Interviewer: The target is the Bacteriophage T5 Orf172 DNA-binding domain-containing protein from a Desulfobacterales bacterium.

Target sequence: MIYFIKSESGHVKIGFTNDKNINKRLSVIQCGNPYKLEILRLLEWEYDQEYEIKKHFEKHKVRGEWFNLNQEIIDYTENPYKFNKHVKVSINQLIKRLGAVRSVAEELGISERWVKDLASGKRRASNSLAVIIQLKLLGRI

Starting nanobody, numbered sequentially rather than by an antibody scheme: EVQLVESGGGVVQPGGSLRLSCVASRISFSLGLMAWYRQTPGNQRDWLATILRKGTTVYADSVKGRFTVSRDNAKNTVYLQMNSLRPEDTALYYCRDEEREYWGQGTLVTVSS

Modelled complex:
């Protein structure tokens, strides 16, 4: 699970945990921090995506896993599936939700081969397909 | 190899409307994910709208509320209804088969007084 933890200091911590109890992780981080912390976003994503997220926001990095909170990070936490580089993650989540590659292919109106290639990272999606997958995951279409 | 042919372009006054068509021929499969793009000289092609096989649509913010994409799967045809046209909508308009990455030759739309 990837977390975004906001500090009243105007910073955000971006990290990963295997612990399903995020409040335990929050308490550990809070112990060393004089500012009130709160969860900004949780993503049920794999560990390998934490690196890509941190690299994307590298210019906002302050120290360690702490970043300056800004509108780009806020926008990301509100709709993280907008970013094309996350298509591999989002298509795999859609496969899990619908139960099969064939079901995703039927829902999107694309070939099973394209779904598999997206899921493996062998093929990239257009920005419009990335948006469509995001909207399907959110239940908005 | 599939061939995409756009039509319906022309000259129209600001505030006017046009309906573009994109017909696929030489096709041995059902059309899937289809999109409309436009291009002005010296610029990259801009995405406008995408339509799924089942008719679900997504639009770029610049055309949302003014443009409507639709399709007739029996005719292998995709349409772009353009309303409230502005001079900045002047461009060459393309349809694209998104999975196979085929482009049509485009149809010119000119919005001028």
């Amino acid at each position: 699970m990837i977390y975004f933890i906001k500090s009243e200091s105007g910073h955000v911590k971006i990290g990963f945990t295997n612990d399903k109890n995020i409040n335990k992780r929050l308490s550990v981080i809070q112990c060393g921090n004089p500012y009130k912390l709160e969860i900004l976003r949780l993503l049920e994503w794999e560990y390998d995506q934490e690196y890509e997220i941190k690299k994307h926001f590298e210019k906002h990095k302050v120290r360690g896993e702490w970043f300056n909170l800004n509108q780009e990070i806020i926008d990301y936490t509100e709709n993280p599936y907008k970013f094309n580089k996350h298509v591999k993650v989002s298509i795999n989540q859609l496969i899990k939700r619908l139960g099969a590659v064939r079901s995703v292919a039927e829902e999107l109106g694309i070939s099973e081969r394209w779904v598999k290639d997206l899921a493996s990272g062998k093929r990239r999606a257009s920005n419009s397909l990335a948006v469509i997958i995001q909207l399907k995951l959110l239940g908005r279409i | 190899e599939v061939q995409l042919v756009e039509s319906g372009g022309g000259v129209v006054q600001p505030g006017g409307s046009l309906r573009l068509s994109c017909v696929a021929s030489r096709i041995s499969f059902s059309l899937g994910l289809m999109a409309w793009y436009r291009q002005t000289p010296g610029n990259q092609r801009d995405w406008l709208a995408t339509i799924l096989r089942k008719g679900t649509t997504v639009y770029a913010d610049s055309v949302k509320g003014r443009f409507t994409v639709s399709r007739d799967n029996a005719k292998n045809t995709v349409y772009l209804q353009m309303n409230s046209l502005r001079p900045e909508d002047t461009a060459l308009y393309y349809c694209r088969d998104e999975e196979r990455e085929y482009w049509g030759q485009g149809t010119l739309v000119t919005v001028s007084s």

All structures and binding outcomes here are computed, not measured.

How does T56Y/E99M fare?

Designer: Predicted binding is much weaker. In the parent, the best design so far, CDR3 Glu99 hydrogen-bonds to the side chain and backbone of target Ser111 and rests against Trp114. Methionine cannot reproduce those bonds, which may explain the loss. However, tyrosine also adds bulk where CDR2 Thr56 meets target Ile141, and the variant has no reliable pose to show either effect.

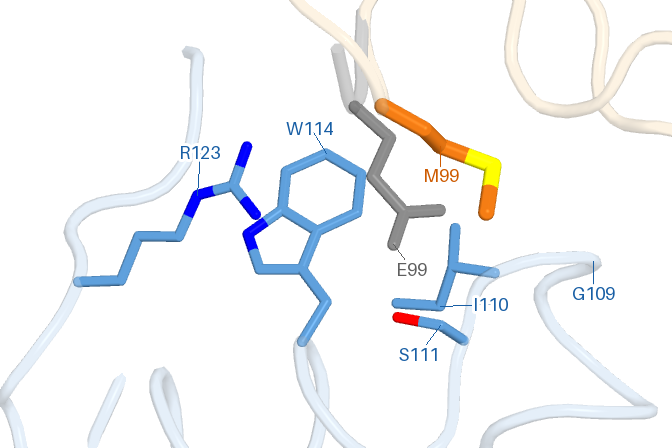
E99M laid onto the parent's pose near target Ser111, Trp114 and Arg123, with the old side chain gray, the new one orange and target residues blue. The close-ups each come from a single predicted structure, whose polar contacts are dashed; the text goes by what most predictions agree on, which may be fewer bonds.

Interviewer: What about G32D/E98D?

Designer: This is a far poorer predicted binder. CDR1 Gly32 only grazes target Gly109, while CDR3 Glu98 brushes target Trp114, Arg123, Ser126 and Ser128. Such light contacts do not explain the result, though giving glycine a charged side chain could disturb its loop.

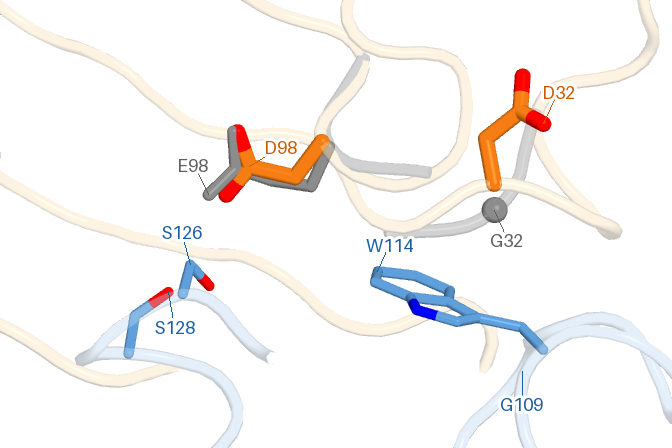
G32D/E98D overlaid on the parent's pose, with target Gly109, Trp114, Ser126 and Ser128.

Interviewer: And L33M/T50Y?

Designer: The pair is computed to be strongly unfavorable. CDR1 Leu33 sits against the target's hydrophobic Ile110 and Leu129, and CDR2 Thr50 hydrogen-bonds to target Ser128 and touches Ile132. The new contacts are uncertain, but a tyrosine ring may be too large for threonine's place against that helix.

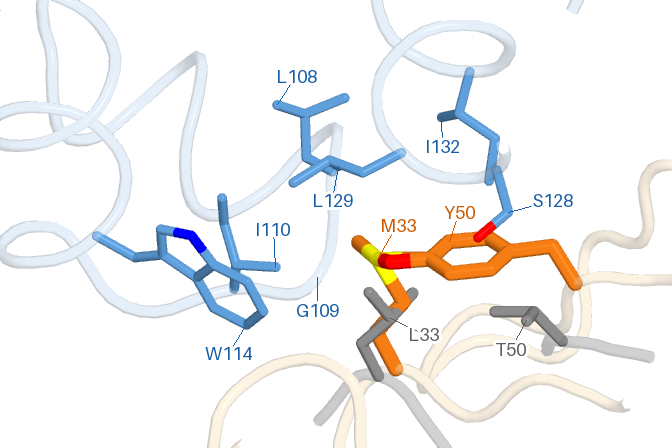
L33M/T50Y beside target Ile110, Ser128, Leu129 and Ile132.

Interviewer: What does L33I/L52Q do?

Designer: It makes predicted binding far weaker. Isoleucine keeps binder position 33 hydrophobic but branches nearer the backbone, which could spoil the fit with target Ile110 and Leu129. Glutamine brings a longer, flexible side chain where CDR2 Leu52 meets target Leu108 and Ile132. Either replacement could be responsible.

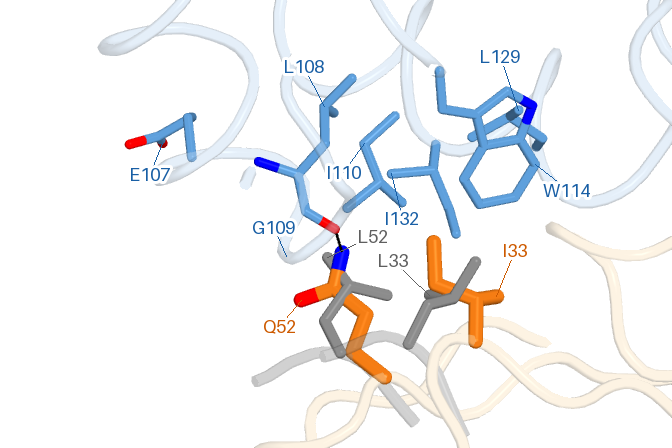
L33I/L52Q with target Leu108, Ile110, Leu129 and Ile132.

Interviewer: How does E98D/E99N compare with the parent?

Designer: It is a much poorer predicted binder, with no dependable placement on the target. Both CDR3 side chains become shorter, and position 99 loses its charge. Asparagine can form hydrogen bonds, but plausibly lacks the reach that lets Glu99 engage target Ser111.

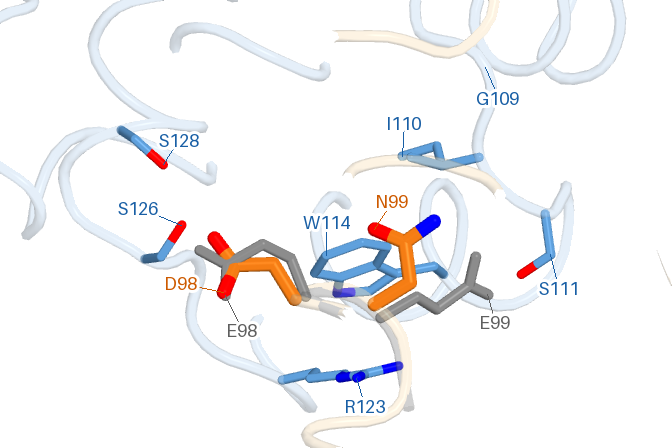
E98D/E99N laid onto the parent's pose near target Ser111, Trp114, Arg123 and Ser126.

Interviewer: What happens with E98S/R100Y?

Designer: Predicted binding weakens sharply. The parent's Glu98 makes only glancing contact and its Arg100 has no consistent partner on the target, so direct contacts offer little explanation. Replacing these charged residues might alter the shape of CDR3.

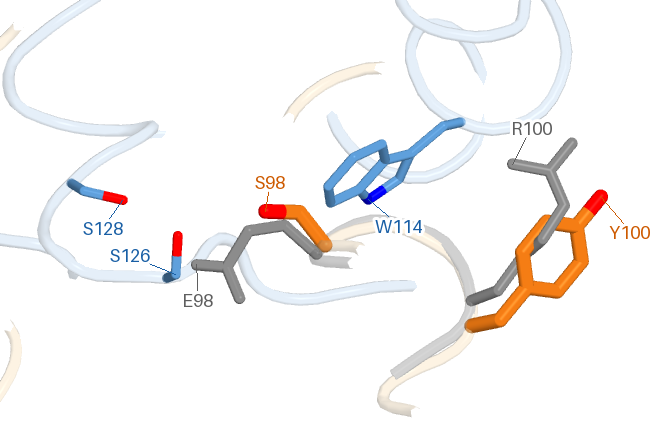
E98S/R100Y superimposed on the parent's pose, with target Trp114, Ser126 and Ser128.

Interviewer: And with E99G/R100Y?

Designer: That variant is computed to be unfavorable. Glycine removes the side chain that bonds to target Ser111 and lies against Trp114. It may also loosen the binder backbone, which hydrogen-bonds here to target Arg123. The pose is uncertain, and the share due to R100Y is unknown.

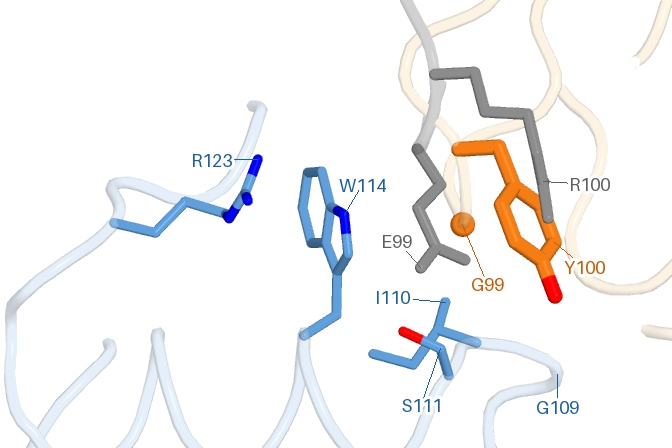
E99G/R100Y with target Ser111, Trp114 and Arg123.

Interviewer: What is the prediction for L33I/R53L?

Designer: Much weaker predicted binding. CDR2 Arg53 lies against Gly109 in a target loop, where a shorter, nonpolar leucine may be a poor match for exposed backbone. L33I again reshapes the side chain facing target Ile110 and Leu129, but since it never appears alone, its own cost is unclear.

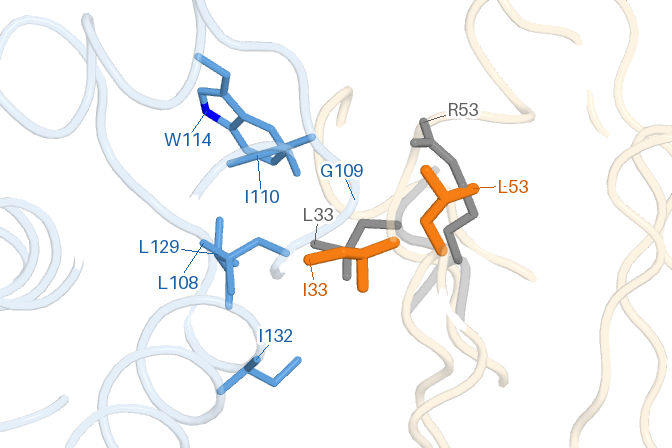
L33I/R53L near target Gly109, Ile110 and Leu129.

Interviewer: How about E98R/E99R?

Designer: This is computed to be highly unfavorable. Arginine cannot accept hydrogen bonds as the binder's Glu99 can at target Ser111. The replacements also turn an acidic stretch positive near target Arg123, which forms a salt bridge with binder Glu101. Repulsion is a reasonable inference, though no trustworthy pose confirms it.

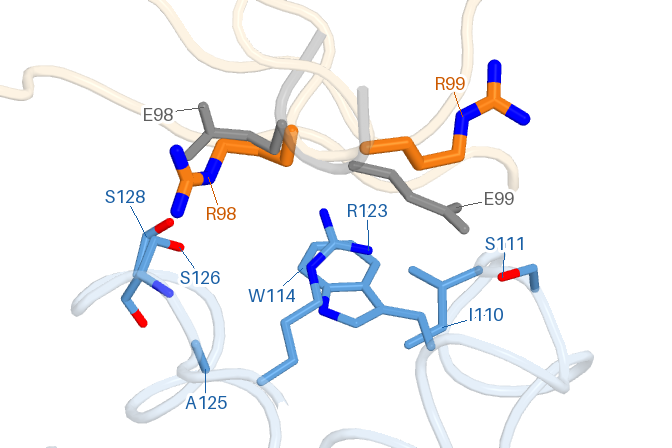
E98R/E99R overlaid on the parent's pose beside target Ser111, Trp114, Arg123 and Ser126.

Interviewer: Where does F29D/R53I land?

Designer: It is a poorer predicted binder. Isoleucine replaces the arginine that leans on target Gly109. CDR1 Phe29 has no lasting target contact, so any effect of aspartate there is probably indirect, perhaps through the loop's own packing.

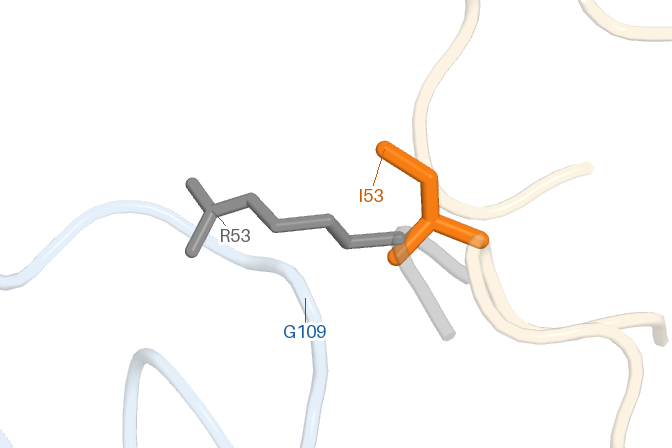
R53I next to target Gly109.

Interviewer: And G32S/R53M?

Designer: Predicted binding is far weaker, so the starting design remains the parent. Both binder positions lie near target Gly109. Methionine keeps much of arginine's length without its charge, while serine takes up room that glycine leaves free. Either could matter, and the new contacts are unresolved.

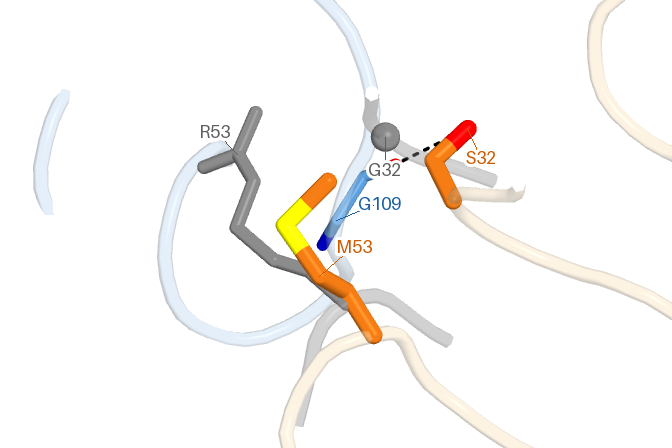
G32S/R53M beside target Gly109.

Interviewer: What comes of T50P/L52N?

Designer: Predicted binding is much stronger, and this variant becomes the parent. Where binder Leu52 simply touched target Leu108 and Ile132, Asn52 hydrogen-bonds to the Leu108 backbone and fits against Leu108 and Gly109. A short amide seems suited to this helix end, where backbone groups can be left available.

Binder Pro50 gives up threonine's hydrogen bond to target Ser128 but stays against Ser128 and Ile132, suggesting that a compact fit matters more than that bond. Binder Glu98 also settles against target Trp114. Neither replacement can take the credit alone.

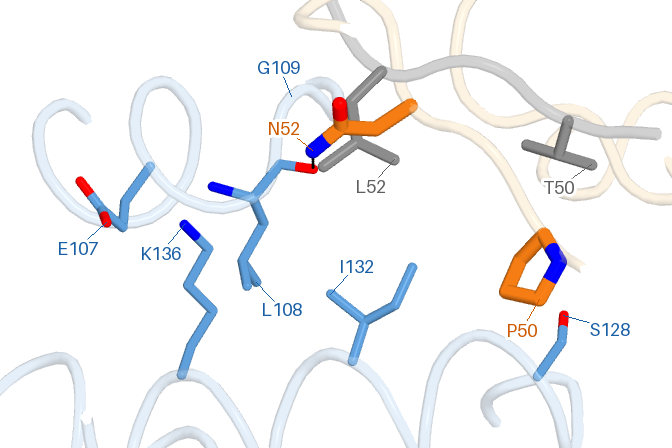
T50P/L52N with target Leu108, Gly109, Ser128 and Ile132.

Interviewer: On that parent, what does T56K/V58I do?

Designer: It gives a better predicted binder, and both replacements carry forward. CDR2 Val58 touched only target Leu135, whereas Ile58 reaches Val131, Ile132, Leu135 and Ile141. The extra carbon plausibly covers this hydrophobic patch more fully.

Binder Thr56 had only skimmed target Lys136 and Ile141, and Lys56 finds no regular partner. Framework Trp47 gains contact with target Asn127. The contacts point toward Ile58, although its effect is not isolated.

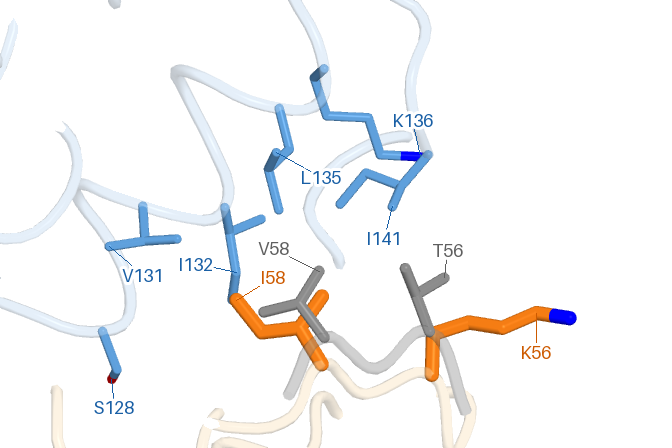
T56K/V58I near target Val131, Ile132, Leu135, Lys136 and Ile141.

Interviewer: How does P50D/I58T turn out?

Designer: It is computed to be very unfavorable. The parent's Pro50 and Ile58 both lie along the target helix bearing Ile132. Aspartate would bring a charge against that largely nonpolar face, and threonine would offer less hydrophobic surface. That remains an inference, because the variant cannot be placed reliably.

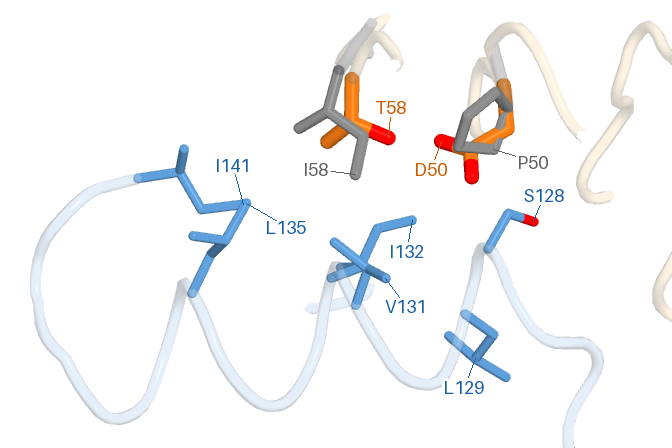
P50D/I58T laid onto the parent's pose, with target Ser128, Val131, Ile132 and Leu135.

Interviewer: What about K54Y/E98H?

Designer: Predicted binding is much weaker. In this parent, CDR2 Lys54 hydrogen-bonds to the backbone of target Glu106, while binder Glu98 bonds to target Ser126 and Ser128 and touches Trp114. Tyrosine removes a positive charge near an acidic residue, and histidine removes a carboxylate suited to serine hydroxyls. Both losses may contribute.

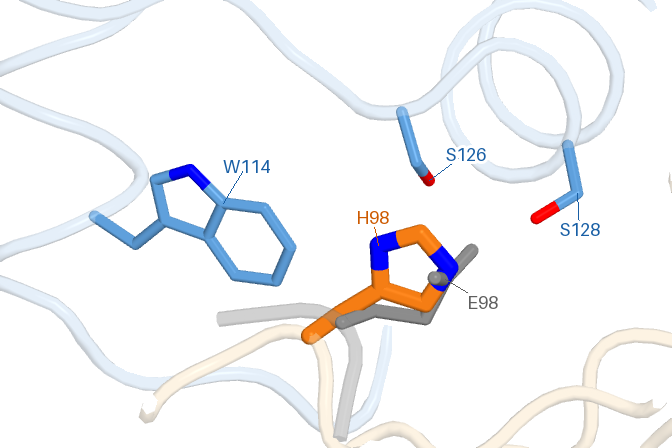
E98H superimposed on the parent's pose near target Trp114, Ser126 and Ser128.

Interviewer: And L33Y/E98D?

Designer: This pair is computed to be favorable and joins the parent. Binder Tyr33 keeps leucine's contacts with target Ile110, Trp114 and Leu129, extends to Ile132, and hydrogen-bonds to Ser128 and the Leu129 backbone. A ring tipped with a hydroxyl appears to suit this hydrophobic site with its polar edge. Binder Asp98 holds on to target Ser126 but gives up Trp114 and Ser128.

Elsewhere, binder Arg53 gains a backbone-to-backbone bond with target Gly109, binder Lys54 touches that glycine, and binder Glu99 regains its bond to the target's Ser111 backbone. Binder Trp47, Pro50 and Ile58 lose touch with target Val131, Ile132 and Ile141, respectively. E98D also appears in earlier, much poorer variants, so a losing pair need not rule out each member.

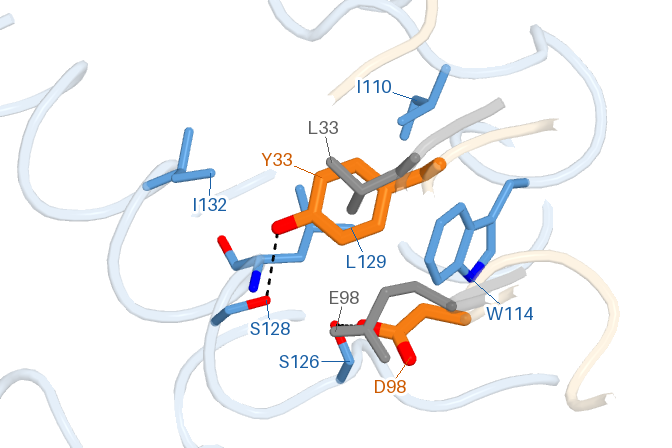
L33Y/E98D with target Ile110, Trp114, Ser126, Ser128, Leu129 and Ile132.

Interviewer: What does Y33W/E99V give?

Designer: A far poorer predicted binder with no settled pose, so the parent stays. Tryptophan is bulkier and lacks the hydroxyl that binder Tyr33 offers to target Ser128 and Leu129. Valine cannot make glutamate's side-chain bonds to target Ser111. Losing either set of polar contacts could account for the drop.

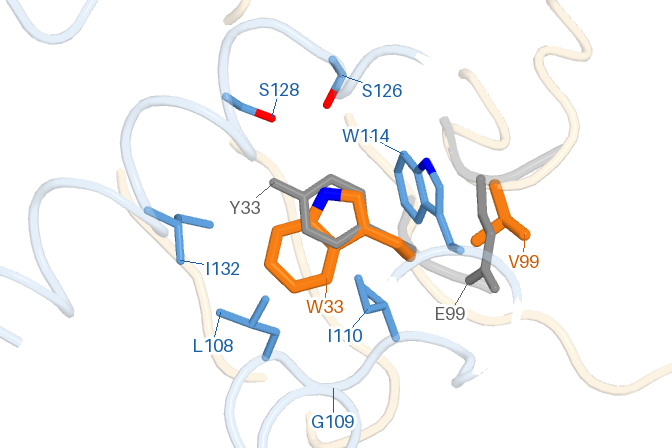
Y33W/E99V overlaid on the parent's pose near target Ile110, Trp114, Ser128 and Ile132.

Interviewer: Which design is best overall?

Designer: The one carrying L33Y/T50P/L52N/T56K/V58I/E98D. Its predicted binding is much stronger than the starting design's, and its interface is modelled with confidence.

Its sequence is: EVQLVESGGGVVQPGGSLRLSCVASRISFSLGYMAWYRQTPGNQRDWLAPINRKGKTIYADSVKGRFTVSRDNAKNTVYLQMNSLRPEDTALYYCRDDEREYWGQGTLVTVSS

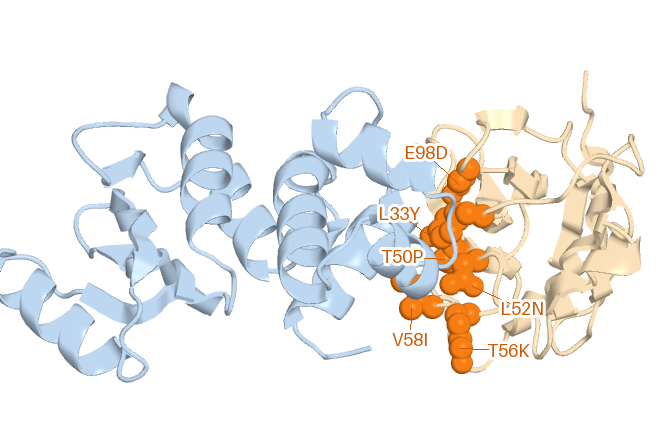
The whole final complex, with the target pale blue, the binder pale orange and side chains that differ from the start as orange spheres.

Interviewer: What does this target want from a binder?

Designer: The predictions favor hydrophobic cover of the target's Ile110, Leu129, Val131 and Ile132, bordered by hydrogen bonds. On the binder, that means tyrosine at 33 for both packing and bonding, a compact proline at 50, isoleucine at 58, and framework Trp47 against target Asn127 and Ser128.

Along the target stretch from Glu106 to Ser111, they favor the binder's short amide Asn52, Arg53 lying across the loop, and Lys54 forming a salt bridge with Glu106. They also favor an acidic CDR3, with Asp98, Glu99 and Glu101 engaging target Ser126, Ser111 and Arg123, respectively.

They disfavor variants that replace binder Glu99, make 53 nonpolar, add a side chain at 32, or put a large ring or a negative charge at 50. Since every replacement comes paired with another, these preferences for individual positions remain inferences.